Side-chain swaps in a minibinder against a DUF370 protein

The target is a DUF370 domain-containing protein from Clostridia, possibly just one domain of it: MFLHIGGDRVVPVKNIIAILDMETTTISKDTKDFLAIAEEEGFIQTVSSDIPKSFIITETDKKSIIYLSPISSVTLQKRVGYLEDFSKEIKEIKDAKEAKESKG

The starting design is a helical minibinder of 90 residues: SEEEKERLREEIKRFVDESLERAIKEGKISEEDAEVLREALFEAVDRVSNERLLKFYRALPKEAVKQHGVRLLLFMLRHMLRMIEEEERQ

Folding the sequences together gives this model.
Amino acid sequence: MFLHIGGDRVVPVKNIIAILDMETTTISKDTKDFLAIAEEEGFIQTVSSDIPKSFIITETDKKSIIYLSPISSVTLQKRVGYLEDFSKEIKEIKDAKEAKESKG
Amino acid sequence: SEEEKERLREEIKRFVDESLERAIKEGKISEEDAEVLREALFEAVDRVSNERLLKFYRALPKEAVKQHGVRLLLFMLRHMLRMIEEEERQ
């Protein structure tokens, strides 16, 4: 399943970590600092020349990408529906830890 | 510097504790699952040697954590583990 995020860009929903608001009147200092560091590290991709309304944190096996989207976070969240719960990811952490401890 | 890295690690750990405490209170994660994630994050943070990455993890937005806290902590963990693995492969 894919989410259209503007500028003809689509992202697989399974890679989406968070969809966050970026309207200028609500941008906190913390968010500005985060985005500045993310830009310095090369994680930022803009998807159009329009003013961004949201940013989307994505993660794959190979890289992290933060997309700046002209579509509001409310609209994107409605389009995506829901994000998976954490139980599978937590189980993977438990399984990896048990494997290390059983070898000791 | 090594002193700055240690300050960043302590700040990240405090941030992780605060974020998990909030997520537990809001019913988004159980105490058991939160402890699993906490231990994994603390172990990984101590193994990150790159100061720029530590600055990146420290800067995770508080507003995003309020709305997507557990998912952002899972992102942080996966990213740290990938970076640690790449460094240790050298």

In the starting model, binder helices 4 and 5 lie against the target's strands, around I17 to L20 and I57 to S64. Binder helix 3 covers the target helix bearing F34, I37 and E41, while helices 2 and 5 meet the one bearing F86, I90 and I93. All structures and outcomes here are computed predictions, and none has been checked by experiment. Each swap is made on the current lead, the best binder so far.

Trial 1. P to F at position 61 leaves predicted affinity about level. The proline, in the loop after helix 3, rests on target T31 and F34, whereas phenylalanine finds no lasting partner. Salt bridges come and go elsewhere and may offset the loss. The starting design remains the current lead.

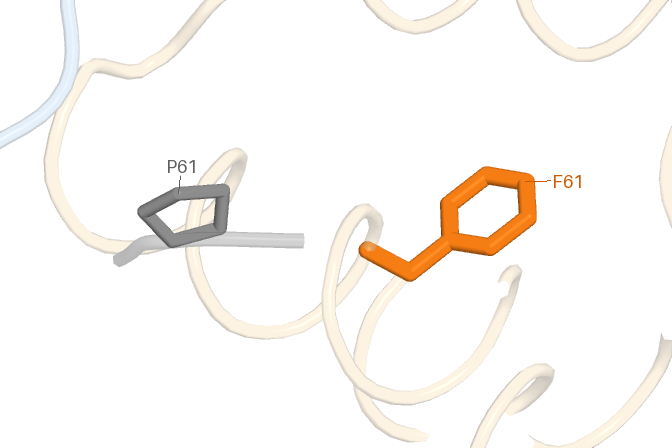
P to F at position 61, the old binder overlaid on the new pose, with the old side chain gray and the new orange; target residues, blue in close-ups, are too distant to appear here. Each close-up shows one of several predicted models, with close polar atoms joined by dashes; the text counts only contacts that most of the models share.

Trial 2. R to E at position 71 underperforms in silico and is dropped. From helix 5, the arginine hydrogen-bonds to the backbone of target I16 and I17 and lies against I17, L83 and F86. With glutamate, the binder cannot be placed reliably. A carboxylate cannot donate hydrogen bonds to backbone carbonyls, which is a plausible cause.

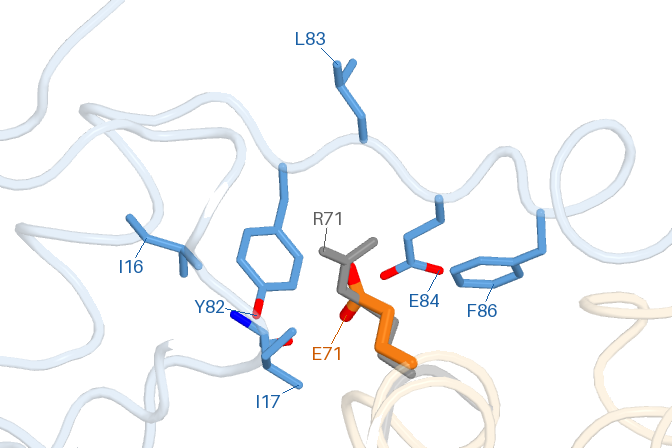
R to E at position 71, with target I16, I17, L83 and F86.

Trial 3. With H to Y at position 68, predicted affinity is much higher. This helix 4 residue keeps its contact with target A18 and its hydrogen bond to the I19 backbone, gives up L20, and adds a hydrogen bond to Q77. The longer reach of the phenol probably lets it engage both the strand and the nearby target helix. This variant becomes the current lead.

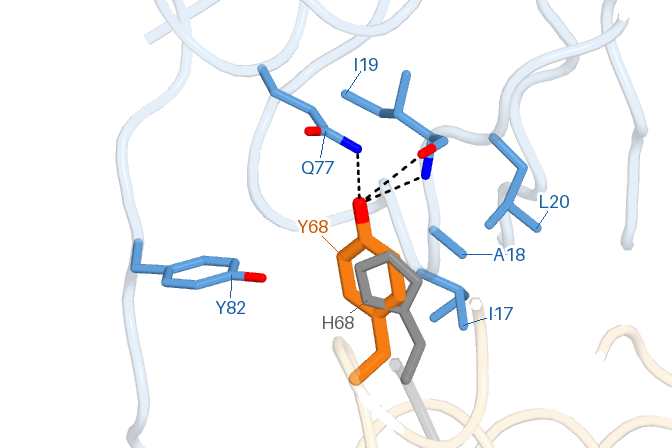
H to Y at position 68, with target A18, I19, L20 and Q77.

Trial 4. R to P at position 71 underperforms badly in silico, so the arginine stays. Proline touches target F86, but the hydrogen bond to the I16 backbone is gone. It has no donor to offer and may also strain helix 5.

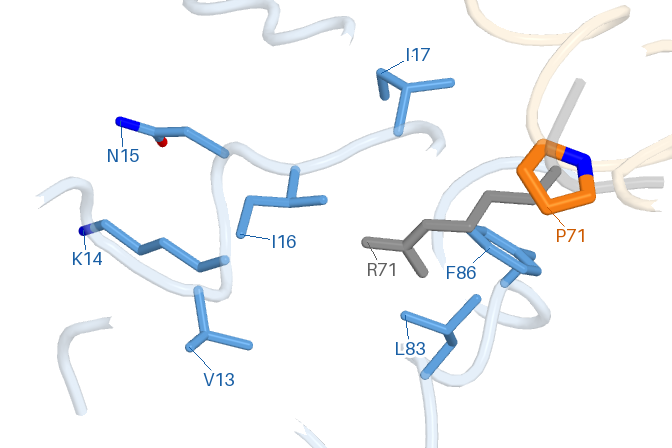
R to P at position 71, with target I16, I17, L83 and F86.

Trial 5. Predicted affinity is lower after R to M at position 52, and the swap is not kept. In helix 3, a salt bridge to target E41 gives way to nonpolar contact with I37. That packing seems a poor substitute for arginine beside an acidic patch, even with new salt bridges forming elsewhere.

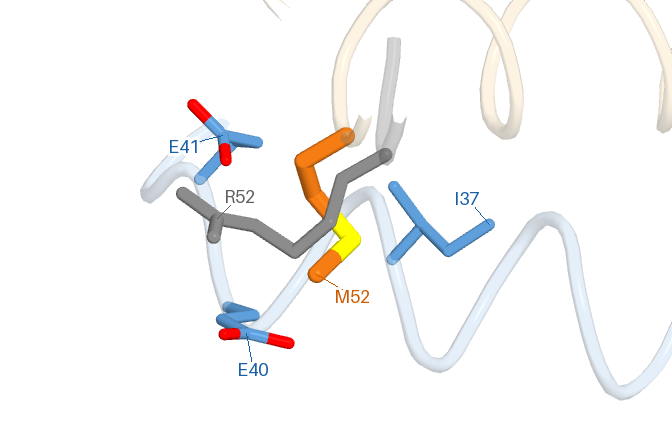
R to M at position 52, with target I37, E40 and E41.

Trial 6. K to L at position 28 gives a much lower predicted affinity. The loop lysine only grazes target E84 and F86, and leucine holds no consistent contact. Yet the whole binder shifts, its F56 leaving target I37, A38 and I66 for I17 and I57. The local contacts do not explain so large a response. The current lead stands.

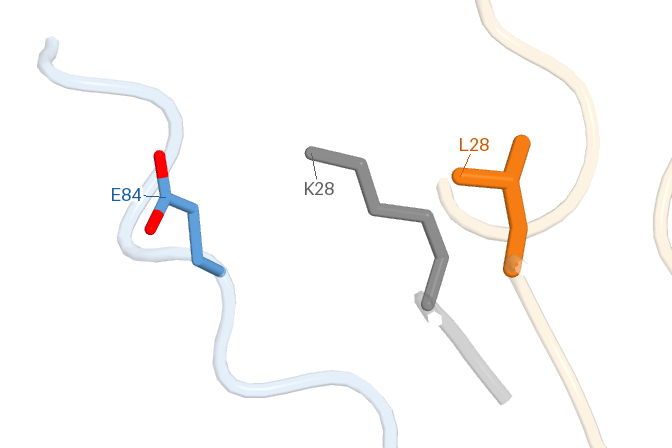
K to L at position 28, with target E84.

Trial 7. L to Y at position 60 makes no real difference in silico. Either side chain reaches from the loop to target F34, so there appears to be room for a ring but little reward for it. A few added contacts at binder Y68 and R71 bring no clear benefit, and the leucine is retained.

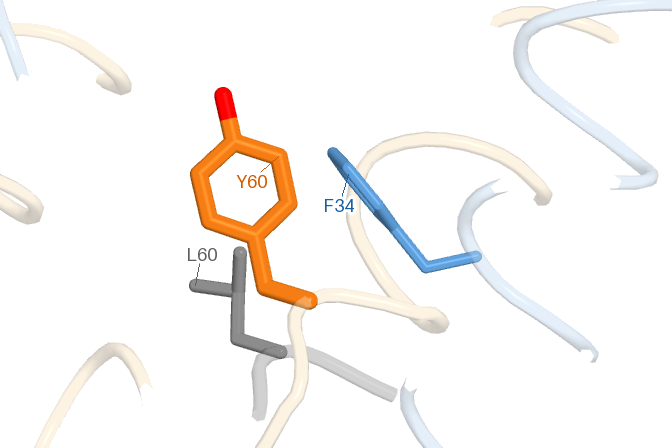
L to Y at position 60, with target F34.

Trial 8. Y to M at position 68 underperforms by a wide margin in silico and is discarded. Tyrosine sits on target A18 and hydrogen-bonds to Q77 and the I19 backbone. The methionine variant has no trustworthy placement, so blaming the missing ring and hydroxyl is only an inference.

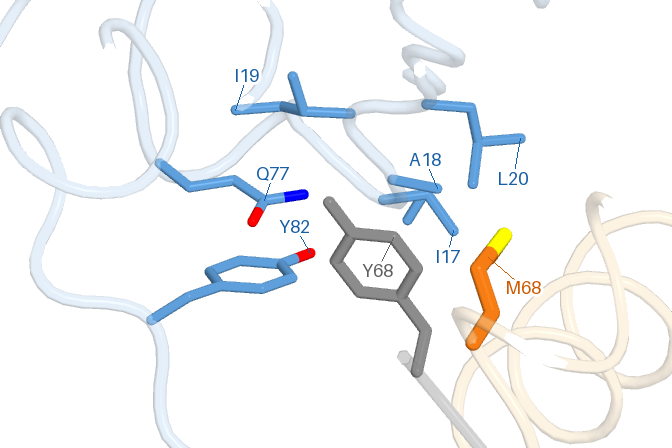
Y to M at position 68, with target A18, I19, L20 and Q77.

Trial 9. For Y to R at position 68, predicted affinity is far lower. Arginine pairs with target E84 and abandons A18, I19 and Q77. It has donors to spare, but a flexible chain making a salt bridge apparently cannot replace a polar ring seated on the strand. Tyrosine stays.

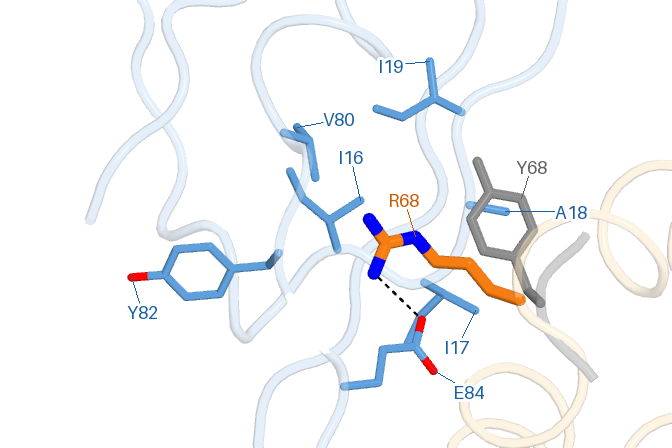
Y to R at position 68, with target A18, I19 and E84.

Trial 10. H to Y at position 79 underperforms severely in silico and is set aside. The histidine, on helix 5, leans on target F43, and with tyrosine the model finds no convincing arrangement of the complex. The larger ring may not fit, though there are no new contacts to check that against.

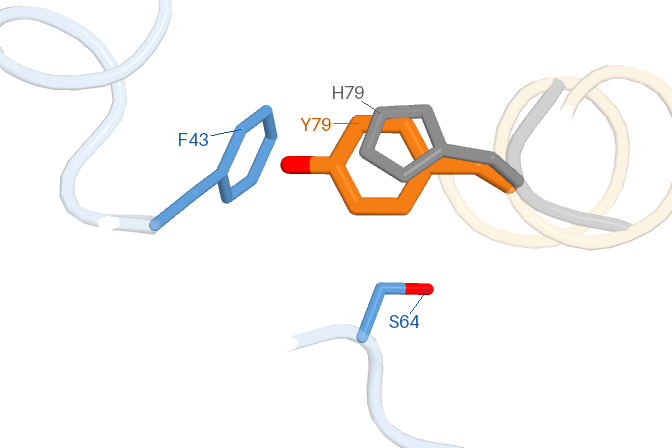
H to Y at position 79, the variant overlaid on the earlier design's pose, with target F43 and S64.

Trial 11. L to V at position 77 lowers predicted affinity. Leucine extends from helix 5 to target I93, which the shorter valine only brushes. Looser packing is the likely cost, perhaps compounded by valine's poorer fit to a helical backbone. The current lead is unchanged.

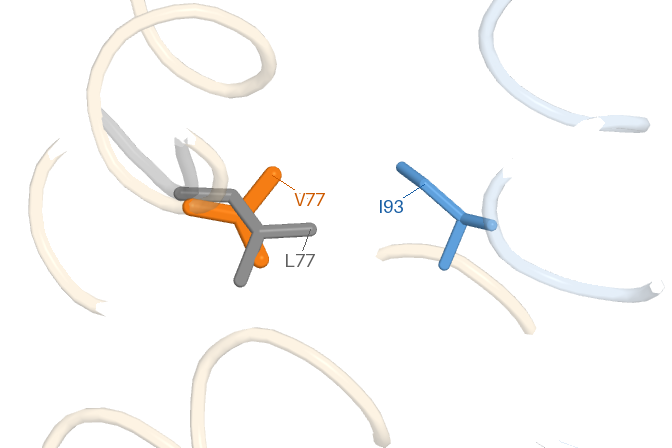
L to V at position 77, with target I93.

Trial 12. Predicted affinity is much lower with R to K at position 52, so arginine is kept. Lysine still touches target E41 but forms no salt bridge, and binder A64 loses target L20. Since neutral methionine costs less, charge alone cannot be the requirement. The reach and geometry of the guanidinium group may matter, but the contacts leave the size of the drop unexplained.

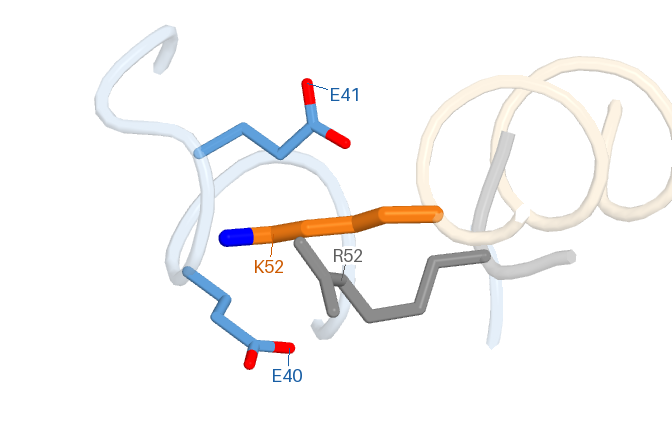
R to K at position 52, with target E40 and E41.

Trial 13. F to W at position 75 strongly outperforms the current lead in silico and is carried forward. This helix 5 residue lies across the target's strands, on I17, I57 and E59. Tryptophan preserves that footprint, extends it to S64 and hydrogen-bonds to the serine. The indole probably suits this partly polar surface because it combines a broader face with an NH donor.

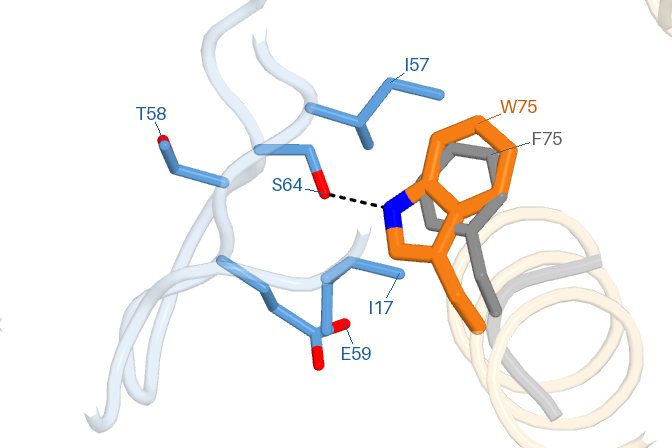
F to W at position 75, with target I17, I57, E59 and S64.

Trial 14. Y to M at position 68, now alongside binder W75, gives far lower predicted affinity and is rejected. This time the contacts can be read: methionine keeps target A18 but loses I19, L20, L83 and Q77, hydrogen bonds included. Binder Q67 picks up target Q77 without rescuing the design, which suggests that tyrosine's value lies in packing and bonding together.

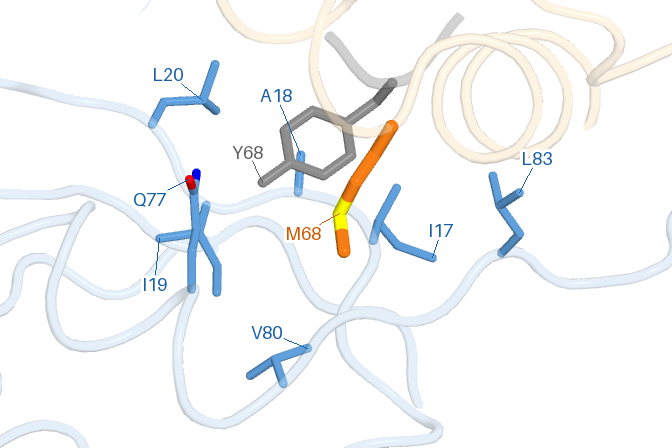
Y to M at position 68, with target A18, I19, L20, Q77 and L83.

Trial 15. F to Y at position 56 underperforms heavily in silico. From helix 3, phenylalanine nestles among target F34, I37, A38 and F43, while tyrosine merely skims I37 and E41. The likely reading is that this nonpolar pocket has neither room nor a partner for a hydroxyl, so the ring is displaced. Phenylalanine stays.

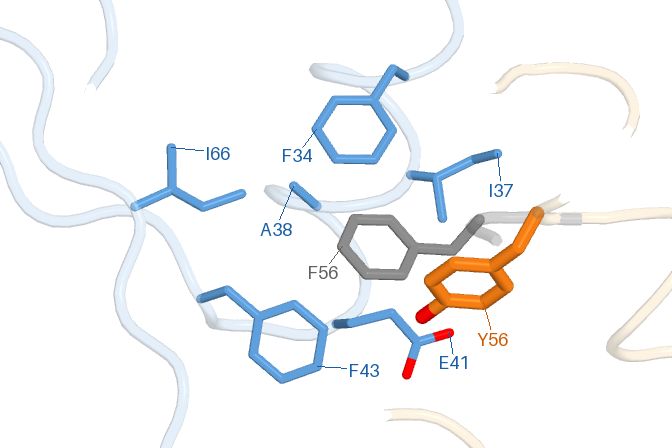
F to Y at position 56, with target F34, I37, A38, E41 and F43.

Trial 16. After A to H at position 59, predicted affinity is higher. The helix 3 alanine touches target D33 and F34; histidine keeps both and also reaches D30, with a hydrogen bond. Binder R58 gains a salt bridge to the same aspartate. A larger, hydrogen-donating side chain seems to suit this acidic rim, and the variant takes over as the current lead.

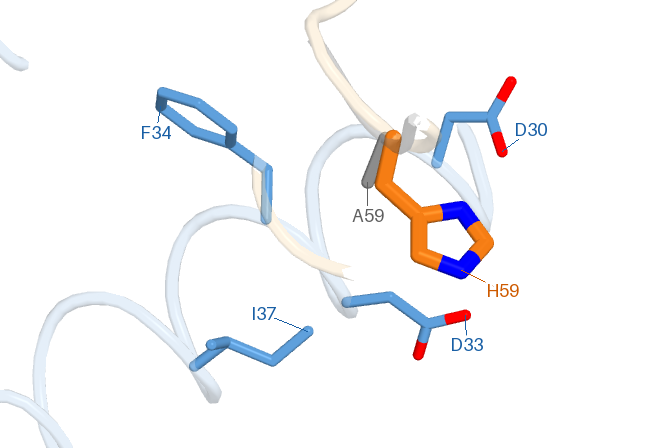
A to H at position 59, with target D30, D33, F34 and I37.

Trial 17. R to L at position 71 sharply lowers predicted affinity and is not adopted. Leucine makes only glancing contact with target I17 and L83, losing F86 and the hydrogen bonds to the I16 and I17 backbone. Glutamate, proline and leucine all lack arginine's length and side-chain donors, the simplest explanation for their shared direction.

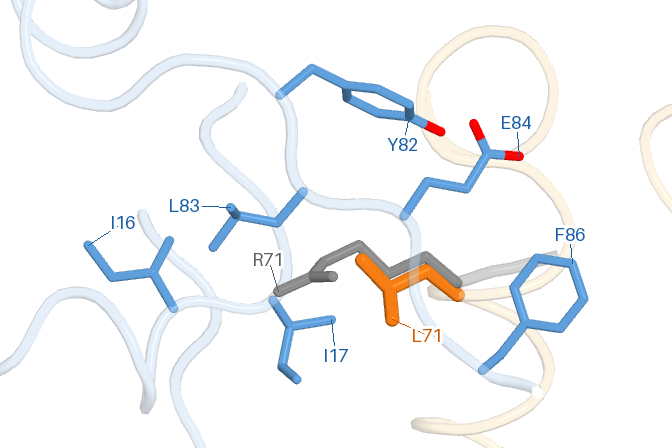
R to L at position 71, with target I16, I17, L83 and F86.

Trial 18. K to E at position 55 performs on a par with the current lead in silico and is not carried forward. Both side chains, on helix 3, scarcely reach target I37, which may be why charge reversal is tolerated. Binder R52 loses its salt bridge to target E41 at no clear cost, so that bridge alone cannot account for the preference for arginine there.

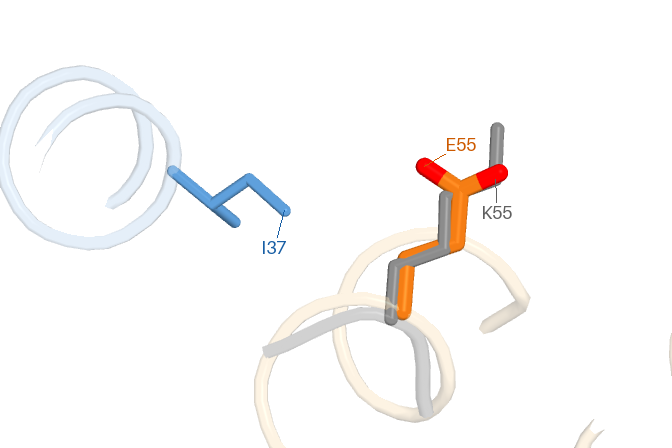
K to E at position 55, with target I37.

Trial 19. M to W at position 83 underperforms in silico, and methionine is retained. It sits on helix 5 at the fringe of target F43, where tryptophan makes no stable contact. Binder L53 also loses target E41, and binder R82 loses target K63, so the added bulk may unsettle nearby packing.

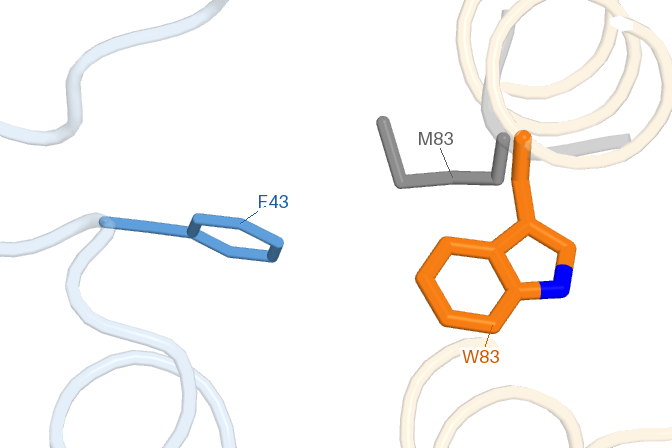
M to W at position 83, with target F43.

The best design combines H to Y at position 68, F to W at position 75 and A to H at position 59. Its interface is modelled with confidence, and its predicted affinity is much higher than that of the start.

Its sequence is: SEEEKERLREEIKRFVDESLERAIKEGKISEEDAEVLREALFEAVDRVSNERLLKFYRHLPKEAVKQYGVRLLLWMLRHMLRMIEEEERQ

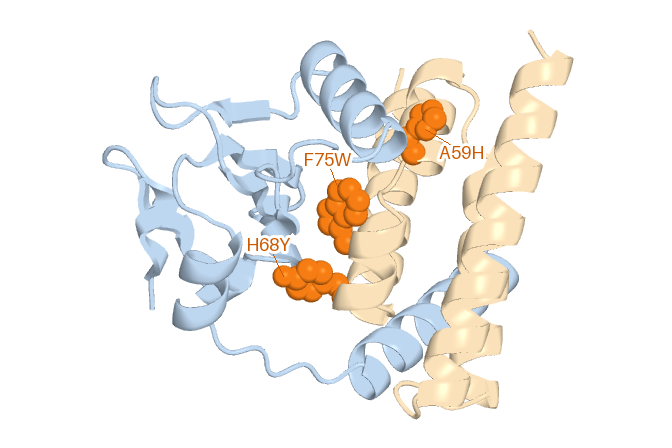
The whole final complex, with the target pale blue, the binder pale orange and the side chains that differ from the start as orange spheres.

Against the target's strands, the predictions favor side chains that pack and hydrogen-bond at once. Binder Y68 covers target A18 to L20 and bonds to Q77 and the I19 backbone. Binder W75 lies on target I17, I57 and E59 and bonds to S64. Between them, binder R71 engages the backbone of target I16 and I17, and every replacement tried there does worse.

Against the target's helices, the predictions favor well-fitted nonpolar residues bordered by polar ones. The binder does best with phenylalanine at 56 in the pocket by target F34 and F43, leucine at 77 to reach target I93, histidine at 59 facing target D30, and arginine at 52 by target E40 and E41. Helix 2's contacts and the salt bridges from binder R78 and R82 complete the modelled interface, though no swap tests them directly. Binder positions 55, 60 and 61 each tolerate the one swap tried.

The predictions argue against a hydroxyl on the ring at binder position 56, flexible chains at 68, bulkier aromatics at 79 and 83, and treating lysine as equivalent to arginine at 52. They also favor keeping binder K28, a reminder that a residue with very little target contact is not necessarily free to change.